Target, diphthamide biosynthesis protein 3: MSTYDEIEIEDMTFEPENQMFTYPCPCGDRFQIYLDDMFEGEKVAVCPSCSLMIDVVFDKEDLAEYYEEAGIHPPEPIAAAA

Starting antibody Fv: VH: QVQLQESGPGLVKPSETLSLTCTVSGGSISSGGQYWGWIRQPPGKGLEWIGSIVGSKMTSYNPSLKSRVTISVDTSKNQFSLKMNSMTAADTAVYYCARMDEIIISPPLLTTSVVFAYWGQGTLVTVSS VL: QSALTQPPSVSGAPGQRVAISCTGSSAILGDLNRLHWYQQLPRTAPKLLIYGLKRRASGVPDRFSGSQSGTSASLVITGLQPEDEADYFCQSIDPSIIMWVFGTGTKVTVL

The two are predicted to dock like this:
Amino acid sequence: MSTYDEIEIEDMTFEPENQMFTYPCPCGDRFQIYLDDMFEGEKVAVCPSCSLMIDVVFDKEDLAEYYEEAGIHPPEPIAAAA
Amino acid sequence: QVQLQESGPGLVKPSETLSLTCTVSGGSISSGGQYWGWIRQPPGKGLEWIGSIVGSKMTSYNPSLKSRVTISVDTSKNQFSLKMNSMTAADTAVYYCARMDEIIISPPLLTTSVVFAYWGQGTLVTVSS
Amino acid sequence: QSALTQPPSVSGAPGQRVAISCTGSSAILGDLNRLHWYQQLPRTAPKLLIYGLKRRASGVPDRFSGSQSGTSASLVITGLQPEDEADYFCQSIDPSIIMWVFGTGTKVTVL
Repeated sequence: MSTYDEIEIEDMTFEPENQMFTYPCPCGDRFQIYLDDMFEGEKVAVCPSCSLMIDVVFDKEDLAEYYEEAGIHPPEPIAAAA
Repeated sequence: QVQLQESGPGLVKPSETLSLTCTVSGGSISSGGQYWGWIRQPPGKGLEWIGSIVGSKMTSYNPSLKSRVTISVDTSKNQFSLKMNSMTAADTAVYYCARMDEIIISPPLLTTSVVFAYWGQGTLVTVSS
Repeated sequence: QSALTQPPSVSGAPGQRVAISCTGSSAILGDLNRLHWYQQLPRTAPKLLIYGLKRRASGVPDRFSGSQSGTSASLVITGLQPEDEADYFCQSIDPSIIMWVFGTGTKVTVL
């Protein structure tokens, strides 16, 4: 199943209160992906209204700042880049 | 206040390519998350969405036109453009550019959609030999 | 062919009430919160009139309102004025094919 596009994580909108990233969909709604799902390896954000998909481009190290912003801990410590 | 202005040729020969440009003033295209669209209206008839672009690269097109339409953005000139190949007499219409603004349709869950909030004044394109 | 159908014309005398229907498939009209209305005065660009089924755009008089009946939507103009003579279009999206759809249009004539 192919995705519509690739979007860098820094181009997504992070919502700390919902621990979720969003991005505008061509249908007028927004793609969604949860922070904890990304930590577990999920890279696909899905639009709830039209089911289009995008790949979110990130490394696991990128997630640390978002956990800090949301005021929560990741499921496991995130190592600094080796 | 955001304003949009279409520019391009008013006359196109059959089988040739239409190129239109929409110049945006009073706001920036490079501000992410806004949608930019093209709509046309044959004389005396209804409105037809041609296509739109969001985030300067995510395009969608009317399926009946998709094979011959390209929409692109030039952020350095604060413009977006329509290219439509293989024009015929049926393509004679007033062409509008528009900014499509996000609205919240399901608070508090923040389900959104977009509306055609700002329109250019339109430019007539006639396809004639 | 538009998937959103409107009557071609309606008319009324000044002060009267007119209503414009917008009908279509459940795929397009299943969520009327995505149903919007535009006014197009003669020889001008359309402008947003009603959005989200019932919400008036800025500067739109109270005599314009949106309503629903089942899966059908209506634009209602009460206290019809001569300046309301225009074309009116409903608009929604078919999310299954990502297609923005305008209704067939209705010409309102003030007698």

The site centered on the target's Y23–F31 stretch, where strand residues flank a loop at P26 and C27. Y4–I7 lay on one side and S49, C50 and L52 on the other. The antibody met it mainly through CDR-H2, CDR-H3 and CDR-L3, along with heavy-chain Y35.

Below, HC and LC mark the antibody's heavy and light chains, each numbered sequentially, and residues without a chain label are the target's. The template is the best design so far. All structures and binding outcomes were computational estimates, and none was measured.

## Candidate 1: HC M58L

The HC M58L substitution was predicted to enhance affinity. In CDR-H2, methionine had rested against Y4, Y23, P26 and F31. Leucine kept those neighbors and added D5 and I7, while HC K57 also reached I7 and HC T112 lost a backbone hydrogen bond to D29. The compact, branched side chain probably fitted this largely aromatic patch better. This became the template.

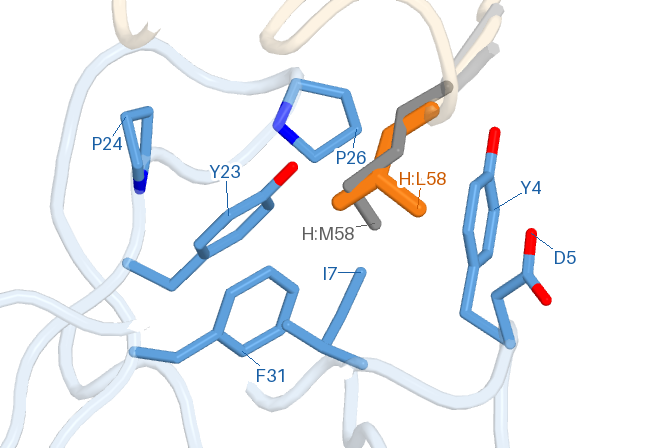
HC M58L near Y4, Y23, P26 and F31, with the old side chain gray, the new one orange and target residues blue. Here and below, any dashes link polar atoms that lie close in one sampled model; the text goes by what most predictions agree on, which may be fewer bonds.

## Candidate 2: HC V54M, L58Y

After HC V54M and L58Y, the modelled interface was much less stable. Methionine extended HC 54's reach from P24 to C25 and P26. Tyrosine at HC 58 hydrogen-bonded to D5 but lost I7, Y23, P26 and F31. The ring may have been too large for the patch, though the two edits were not separated.

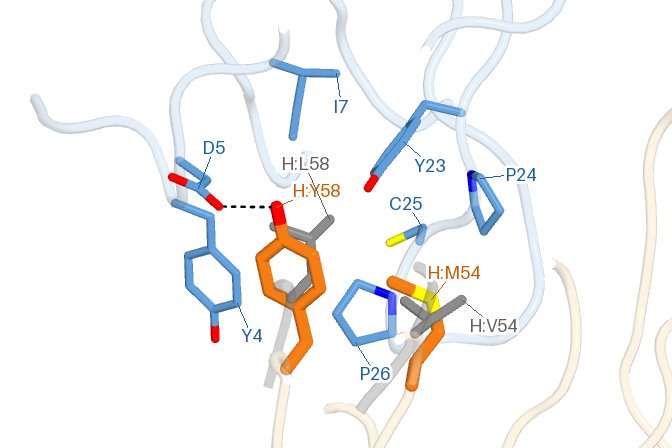
HC L58Y and V54M near Y4, D5, Y23 and P26.

## Candidate 3: HC Y35M

With HC Y35M, predicted binding held. The CDR-H1 tyrosine had covered P24, C25, P26 and G28 and hydrogen-bonded to the C25 backbone. Methionine touched only P26, but HC T112 gained hydrogen bonds to D29, which may have compensated. The template kept tyrosine.

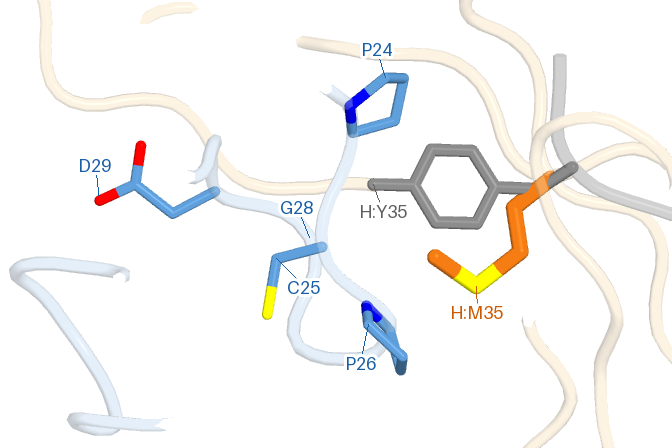
HC Y35M beside P24, C25, P26 and G28.

## Candidate 4: HC S60M

HC S60M was a large setback in the predictions. The CDR-H2 serine had only grazed Y4 and P26, whereas methionine pressed against both. LC R34 gained a salt bridge to D29, but HC L58 lost F31. The added bulk plausibly kept the neighboring leucine from seating fully.

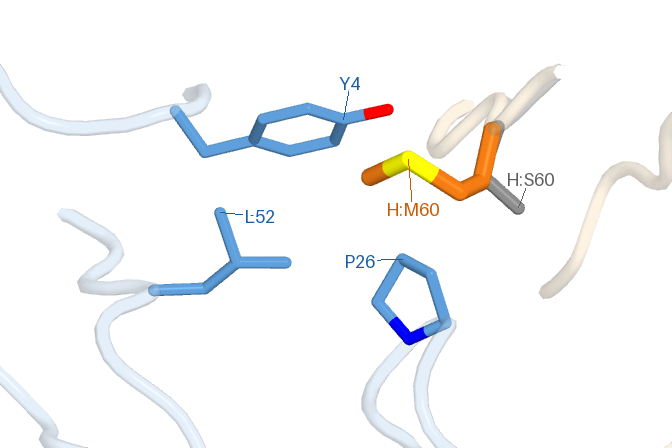
HC S60M near Y4, P26 and L52.

## Candidate 5: HC L58M, T59K, S60R

The computed effect of HC L58M, T59K and S60R was sharply reduced engagement. No reliable pose emerged, so new contacts could not be read. The edits undid the earlier leucine gain and put two long, positive side chains beside the aromatic patch. Crowding at HC 60 would fit candidate 4, but was not isolated.

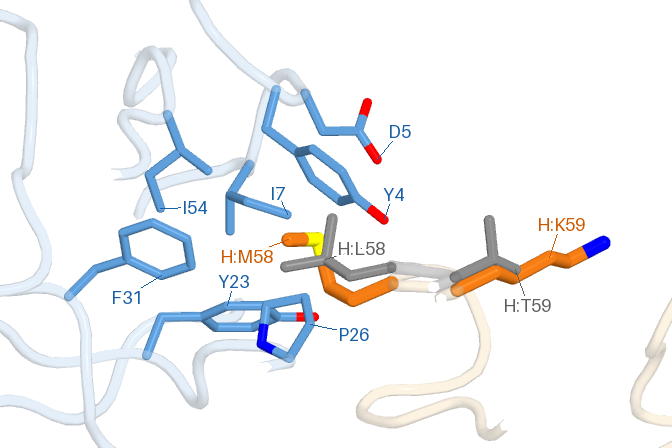
HC L58M and T59K near Y4, D5, Y23 and F31.

## Candidate 6: HC Y35M, E102D

The HC Y35M and E102D substitutions reduced predicted affinity. Methionine again touched only P26. In CDR-H3, aspartate preserved the salt bridge to R30, but HC K57 lost its D5 salt bridge and I7 contact. Since HC Y35M alone had been neutral, HC E102D or the pairing was implicated. The shorter acid may have reached R30 only by shifting the antibody.

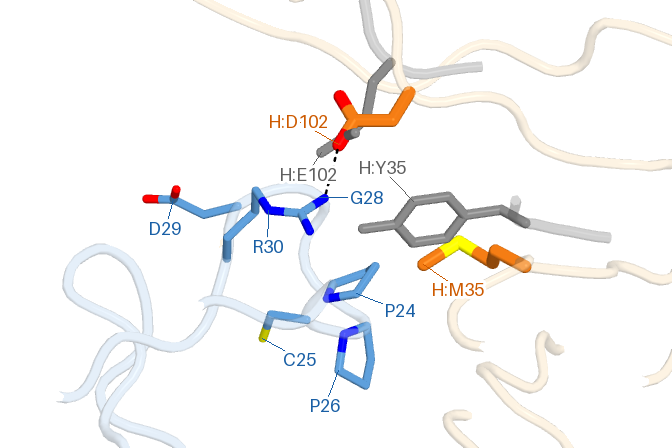
HC Y35M and E102D near P26, D29 and R30.

## Candidate 7: HC K57W, T59M, T112W

HC K57W, T59M and T112W left the modelled interface less stable. Tryptophan at HC 57 contacted D5, Y23 and I54, but gave up lysine's D5 salt bridge and E6 backbone hydrogen bond. HC M59 retained the bond to Y4, which needed only its backbone. HC W112 spread over T22, D29 and R30, while HC L58 lost D5 and F31. The added aromatic surface apparently did not repay the losses in CDR-H2.

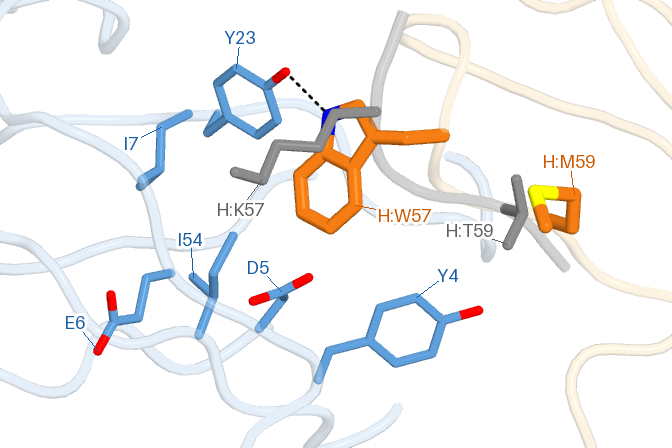
HC K57W and T59M near Y4, D5, Y23 and I54.

## Candidate 8: LC I98V

For LC I98V, computed binding stayed about level. This CDR-L3 position sat against P26, C27, C50 and L52 with either side chain, so isoleucine's extra carbon seemed dispensable. The template was unchanged.

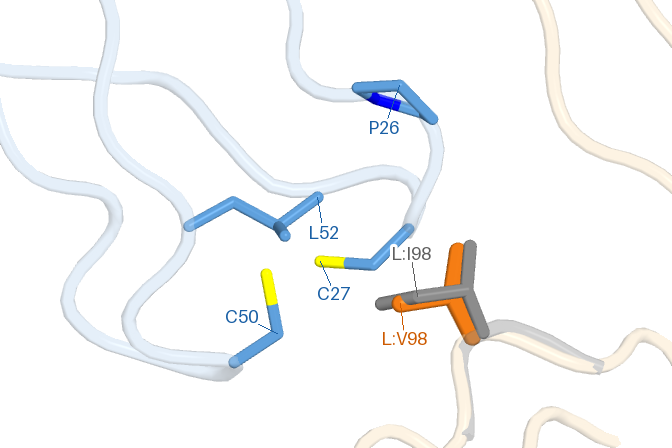
LC I98V against P26, C27, C50 and L52.

## Candidate 9: HC G55N, S113D, LC W100Y

HC G55N, HC S113D and LC W100Y together were a predicted improvement. In CDR-L3, tryptophan had leaned on C27 and G28. Tyrosine kept the C27 contact and hydrogen-bonded to the backbone of P26, C27 and G28, a natural role for a hydroxyl facing an exposed loop.

In CDR-H2, HC N55 added packing and a hydrogen bond to Y23, which glycine had scarcely reached. HC D113 only skimmed C27 and G28. The new hydrogen bonds offered a plausible explanation, but no single edit could be credited. All three entered the template.

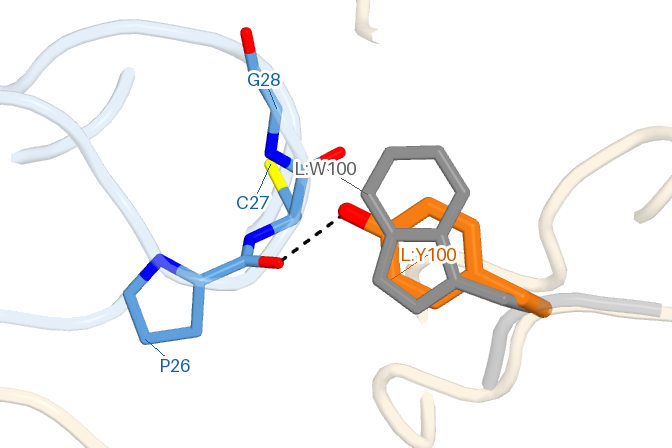
LC W100Y beside P26, C27 and G28.

## Candidate 10: HC Y35L, N55R, K57R

With HC Y35L, N55R and K57R, predicted engagement fell below the template's. Leucine reached only P26, losing the C25 backbone bond. HC R55 traded the Y23 hydrogen bond for one to the D11 backbone, and HC R57 kept the D5 salt bridge. Methionine had lost the same contacts at HC 35 without penalty, so that loss alone did not explain the result.

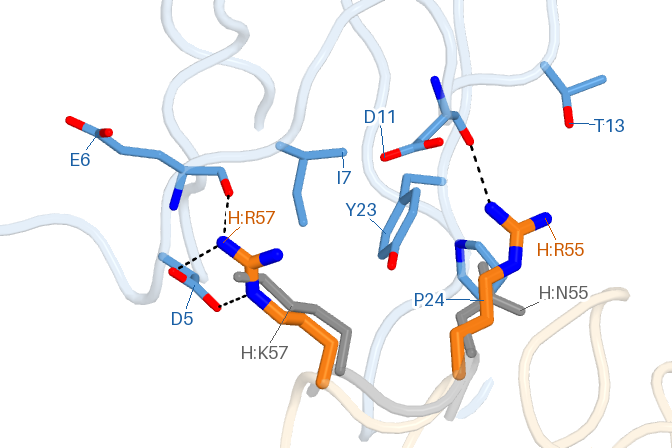
HC K57R and N55R near D5, I7, D11 and Y23.

## Candidate 11: HC G33M, S60Q, L110Y

The HC G33M, S60Q and L110Y substitutions lowered expected affinity. All three positions had been at the fringe of the interface. Now HC M33 in CDR-H1 met P24, HC Q60 met P26, and HC Y110 in CDR-H3 formed a backbone hydrogen bond to Q32. These gains did not explain the decline, although HC 60 had again been enlarged.

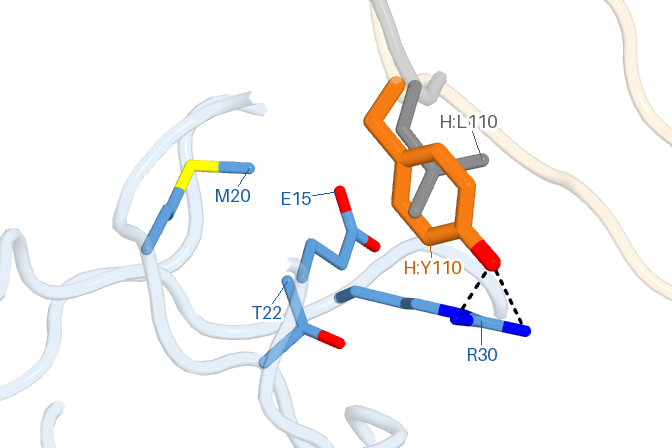
HC L110Y near E15, M20, T22 and R30.

## Candidate 12: HC Y35V, V54N, LC Y100L

After HC Y35V, HC V54N and LC Y100L, the predicted interface was far less stable, with no dependable pose. Both tyrosines that had bonded to the P24–G28 backbone were gone, and a polar amide replaced the valine against P24. Together, these changes probably left too little to hold that stretch.

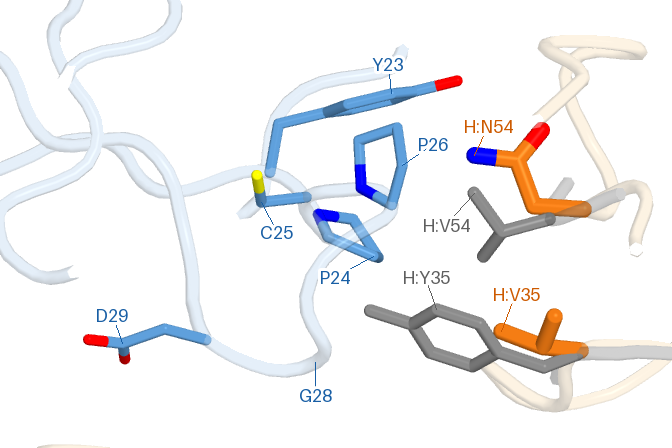
HC Y35V and V54N, laid onto the template's pose, near P24, C25 and P26.

## Candidate 13: LC I98V

When LC I98V was tried on the updated template, modelled binding held again. Valine retained P26, C27, C50 and L52, suggesting that it still covered this patch adequately with LC Y100 nearby. Isoleucine stayed in the template.

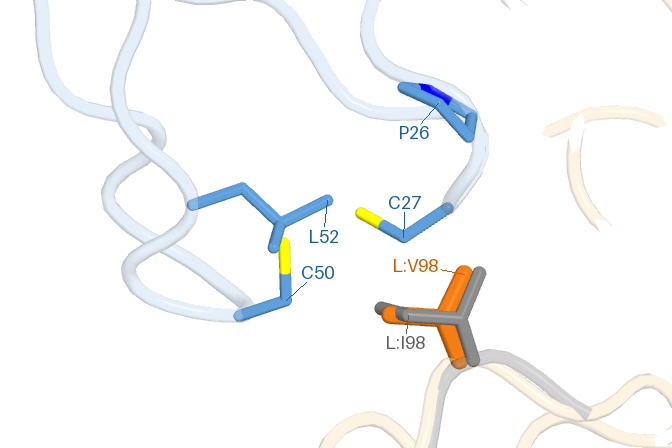
LC I98V near P26, C27, C50 and L52.

## Candidate 14: HC Y35E, T112N, LC Y100S

HC Y35E, HC T112N and LC Y100S amounted to a major predicted setback, and the complex could not be placed with confidence. Both tyrosines were again removed, along with the CDR-H3 threonine that had bonded to G28 and D29. Serine was probably too short to replace tyrosine's hydroxyl, and glutamate may have been unwelcome near D29.

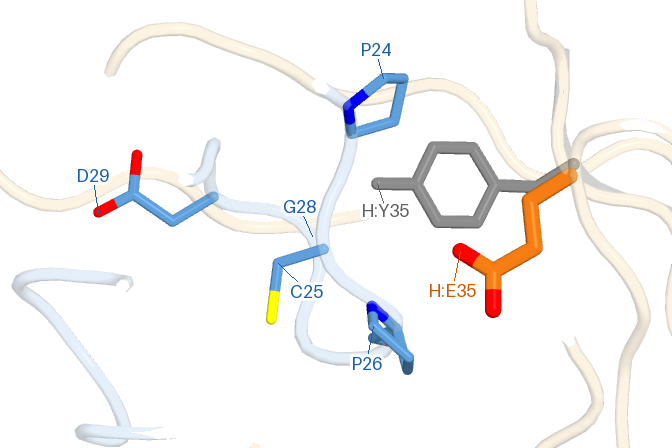
HC Y35E, laid onto the template's pose, near P24, P26 and D29.

## Candidate 15: LC N33D

The computed effect of LC N33D on engagement was negligible. Neither side chain at this CDR-L1 position made a lasting target contact, so the added charge had no evident partner. The edit was not kept.

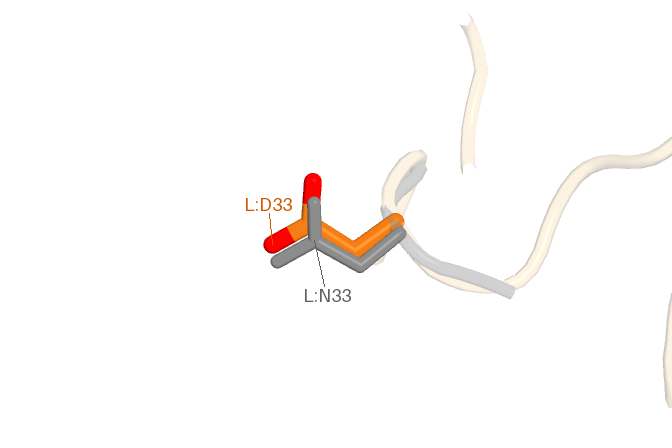
LC N33D, with no target residue close enough to draw.

## Candidate 16: HC L58I, D113R

The HC L58I and D113R substitutions were predicted to reduce affinity. Isoleucine kept Y4, Y23 and P26 but lost D5 and F31, perhaps because it branches closer to the backbone than leucine. Arginine gained a salt bridge to D29 and a hydrogen bond to S49. Poorer filling at HC 58 may have outweighed those gains, though neither edit was tested alone.

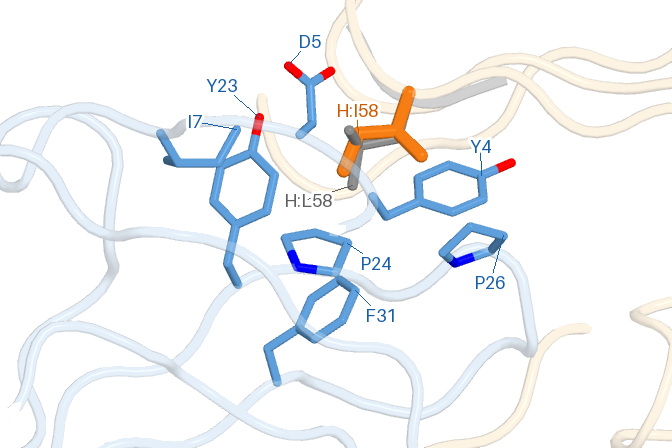
HC L58I near Y4, Y23, P26 and F31.

## Candidate 17: HC Y35R, LC Y100W

HC Y35R and LC Y100W made the modelled interface much less stable. Arginine bonded to the backbone of C25 and D29 but no longer lay against P26. Tryptophan kept C27 and lost tyrosine's backbone hydrogen bonds. Earlier templates had tolerated that tryptophan, so placing a charge against this largely nonpolar stretch may have added to the cost.

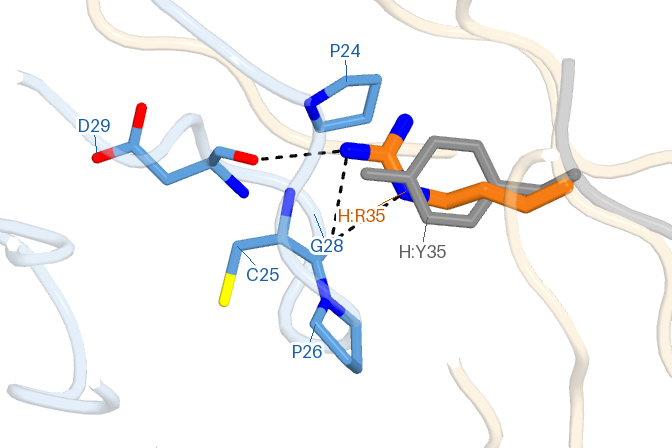
HC Y35R near P24, C25, G28 and D29.

## Candidate 18: LC P95L, I98V

With LC P95L and I98V, predicted binding improved. Proline in CDR-L3 had touched only C50, while leucine covered C27, S49 and C50. Valine kept isoleucine's neighbors. Since LC I98V alone had been neutral on this template, the leucine's broader packing was the likely source of the gain. It came despite HC N55 losing its Y23 hydrogen bond and HC L58 losing Y4. Both edits were kept.

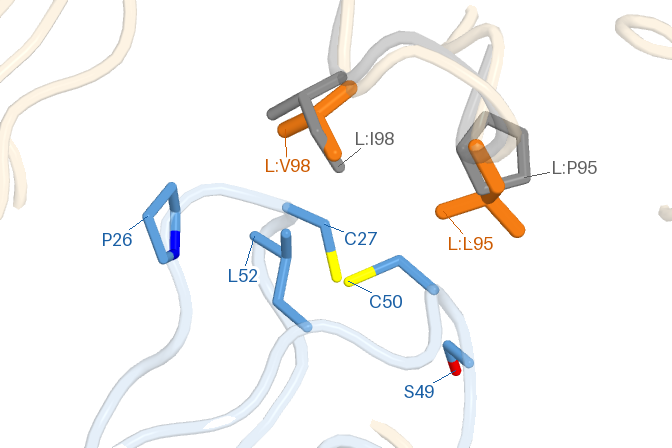
LC I98V and P95L near C27, S49, C50 and L52.

## The resulting design

Candidate 18 was the best overall, with a confidently modelled interface and much better predicted binding than the start. It carried HC G55N, M58L and S113D, plus LC P95L, I98V and W100Y.

Final sequence: VH: QVQLQESGPGLVKPSETLSLTCTVSGGSISSGGQYWGWIRQPPGKGLEWIGSIVNSKLTSYNPSLKSRVTISVDTSKNQFSLKMNSMTAADTAVYYCARMDEIIISPPLLTTDVVFAYWGQGTLVTVSS VL: QSALTQPPSVSGAPGQRVAISCTGSSAILGDLNRLHWYQQLPRTAPKLLIYGLKRRASGVPDRFSGSQSGTSASLVITGLQPEDEADYFCQSIDLSIVMYVFGTGTKVTVL

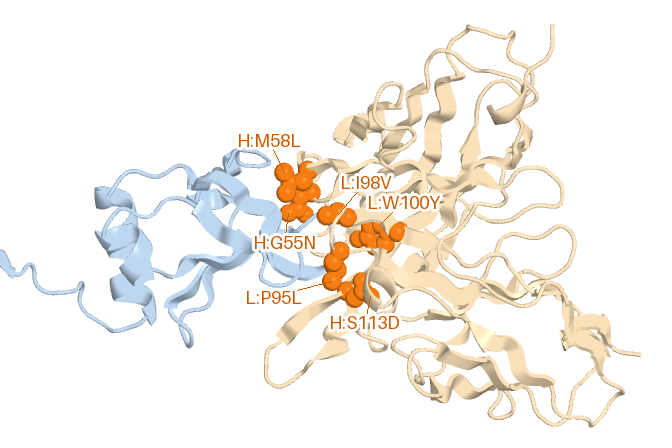
The final complex, with the target pale blue, the antibody pale orange and side chains changed from the start as orange spheres.

## What the predictions favored

The predictions favored a close grip on the target's P24–G28 stretch, with tyrosines at HC 35 and LC 100 supplying packing and hydrogen bonds to its backbone. Methionine was tolerated at HC 35, but candidates that put a charge there or replaced both tyrosines fared much worse.

On either side, medium-sized aliphatic residues were preferred: leucine at HC 58 against Y23, P26 and F31, leucine at LC 95 over C27 and C50, and valine or isoleucine at LC 98. The best design also retained HC K57 paired with D5 and HC E102 with R30, and had HC V54 on P24 and HC N55 against Y23.

The changes to avoid were enlarging HC S60 and disturbing the fit of HC L58. Every candidate in which that leucine's position lost F31 was predicted to bind worse, even when it gained a salt bridge or more packing elsewhere.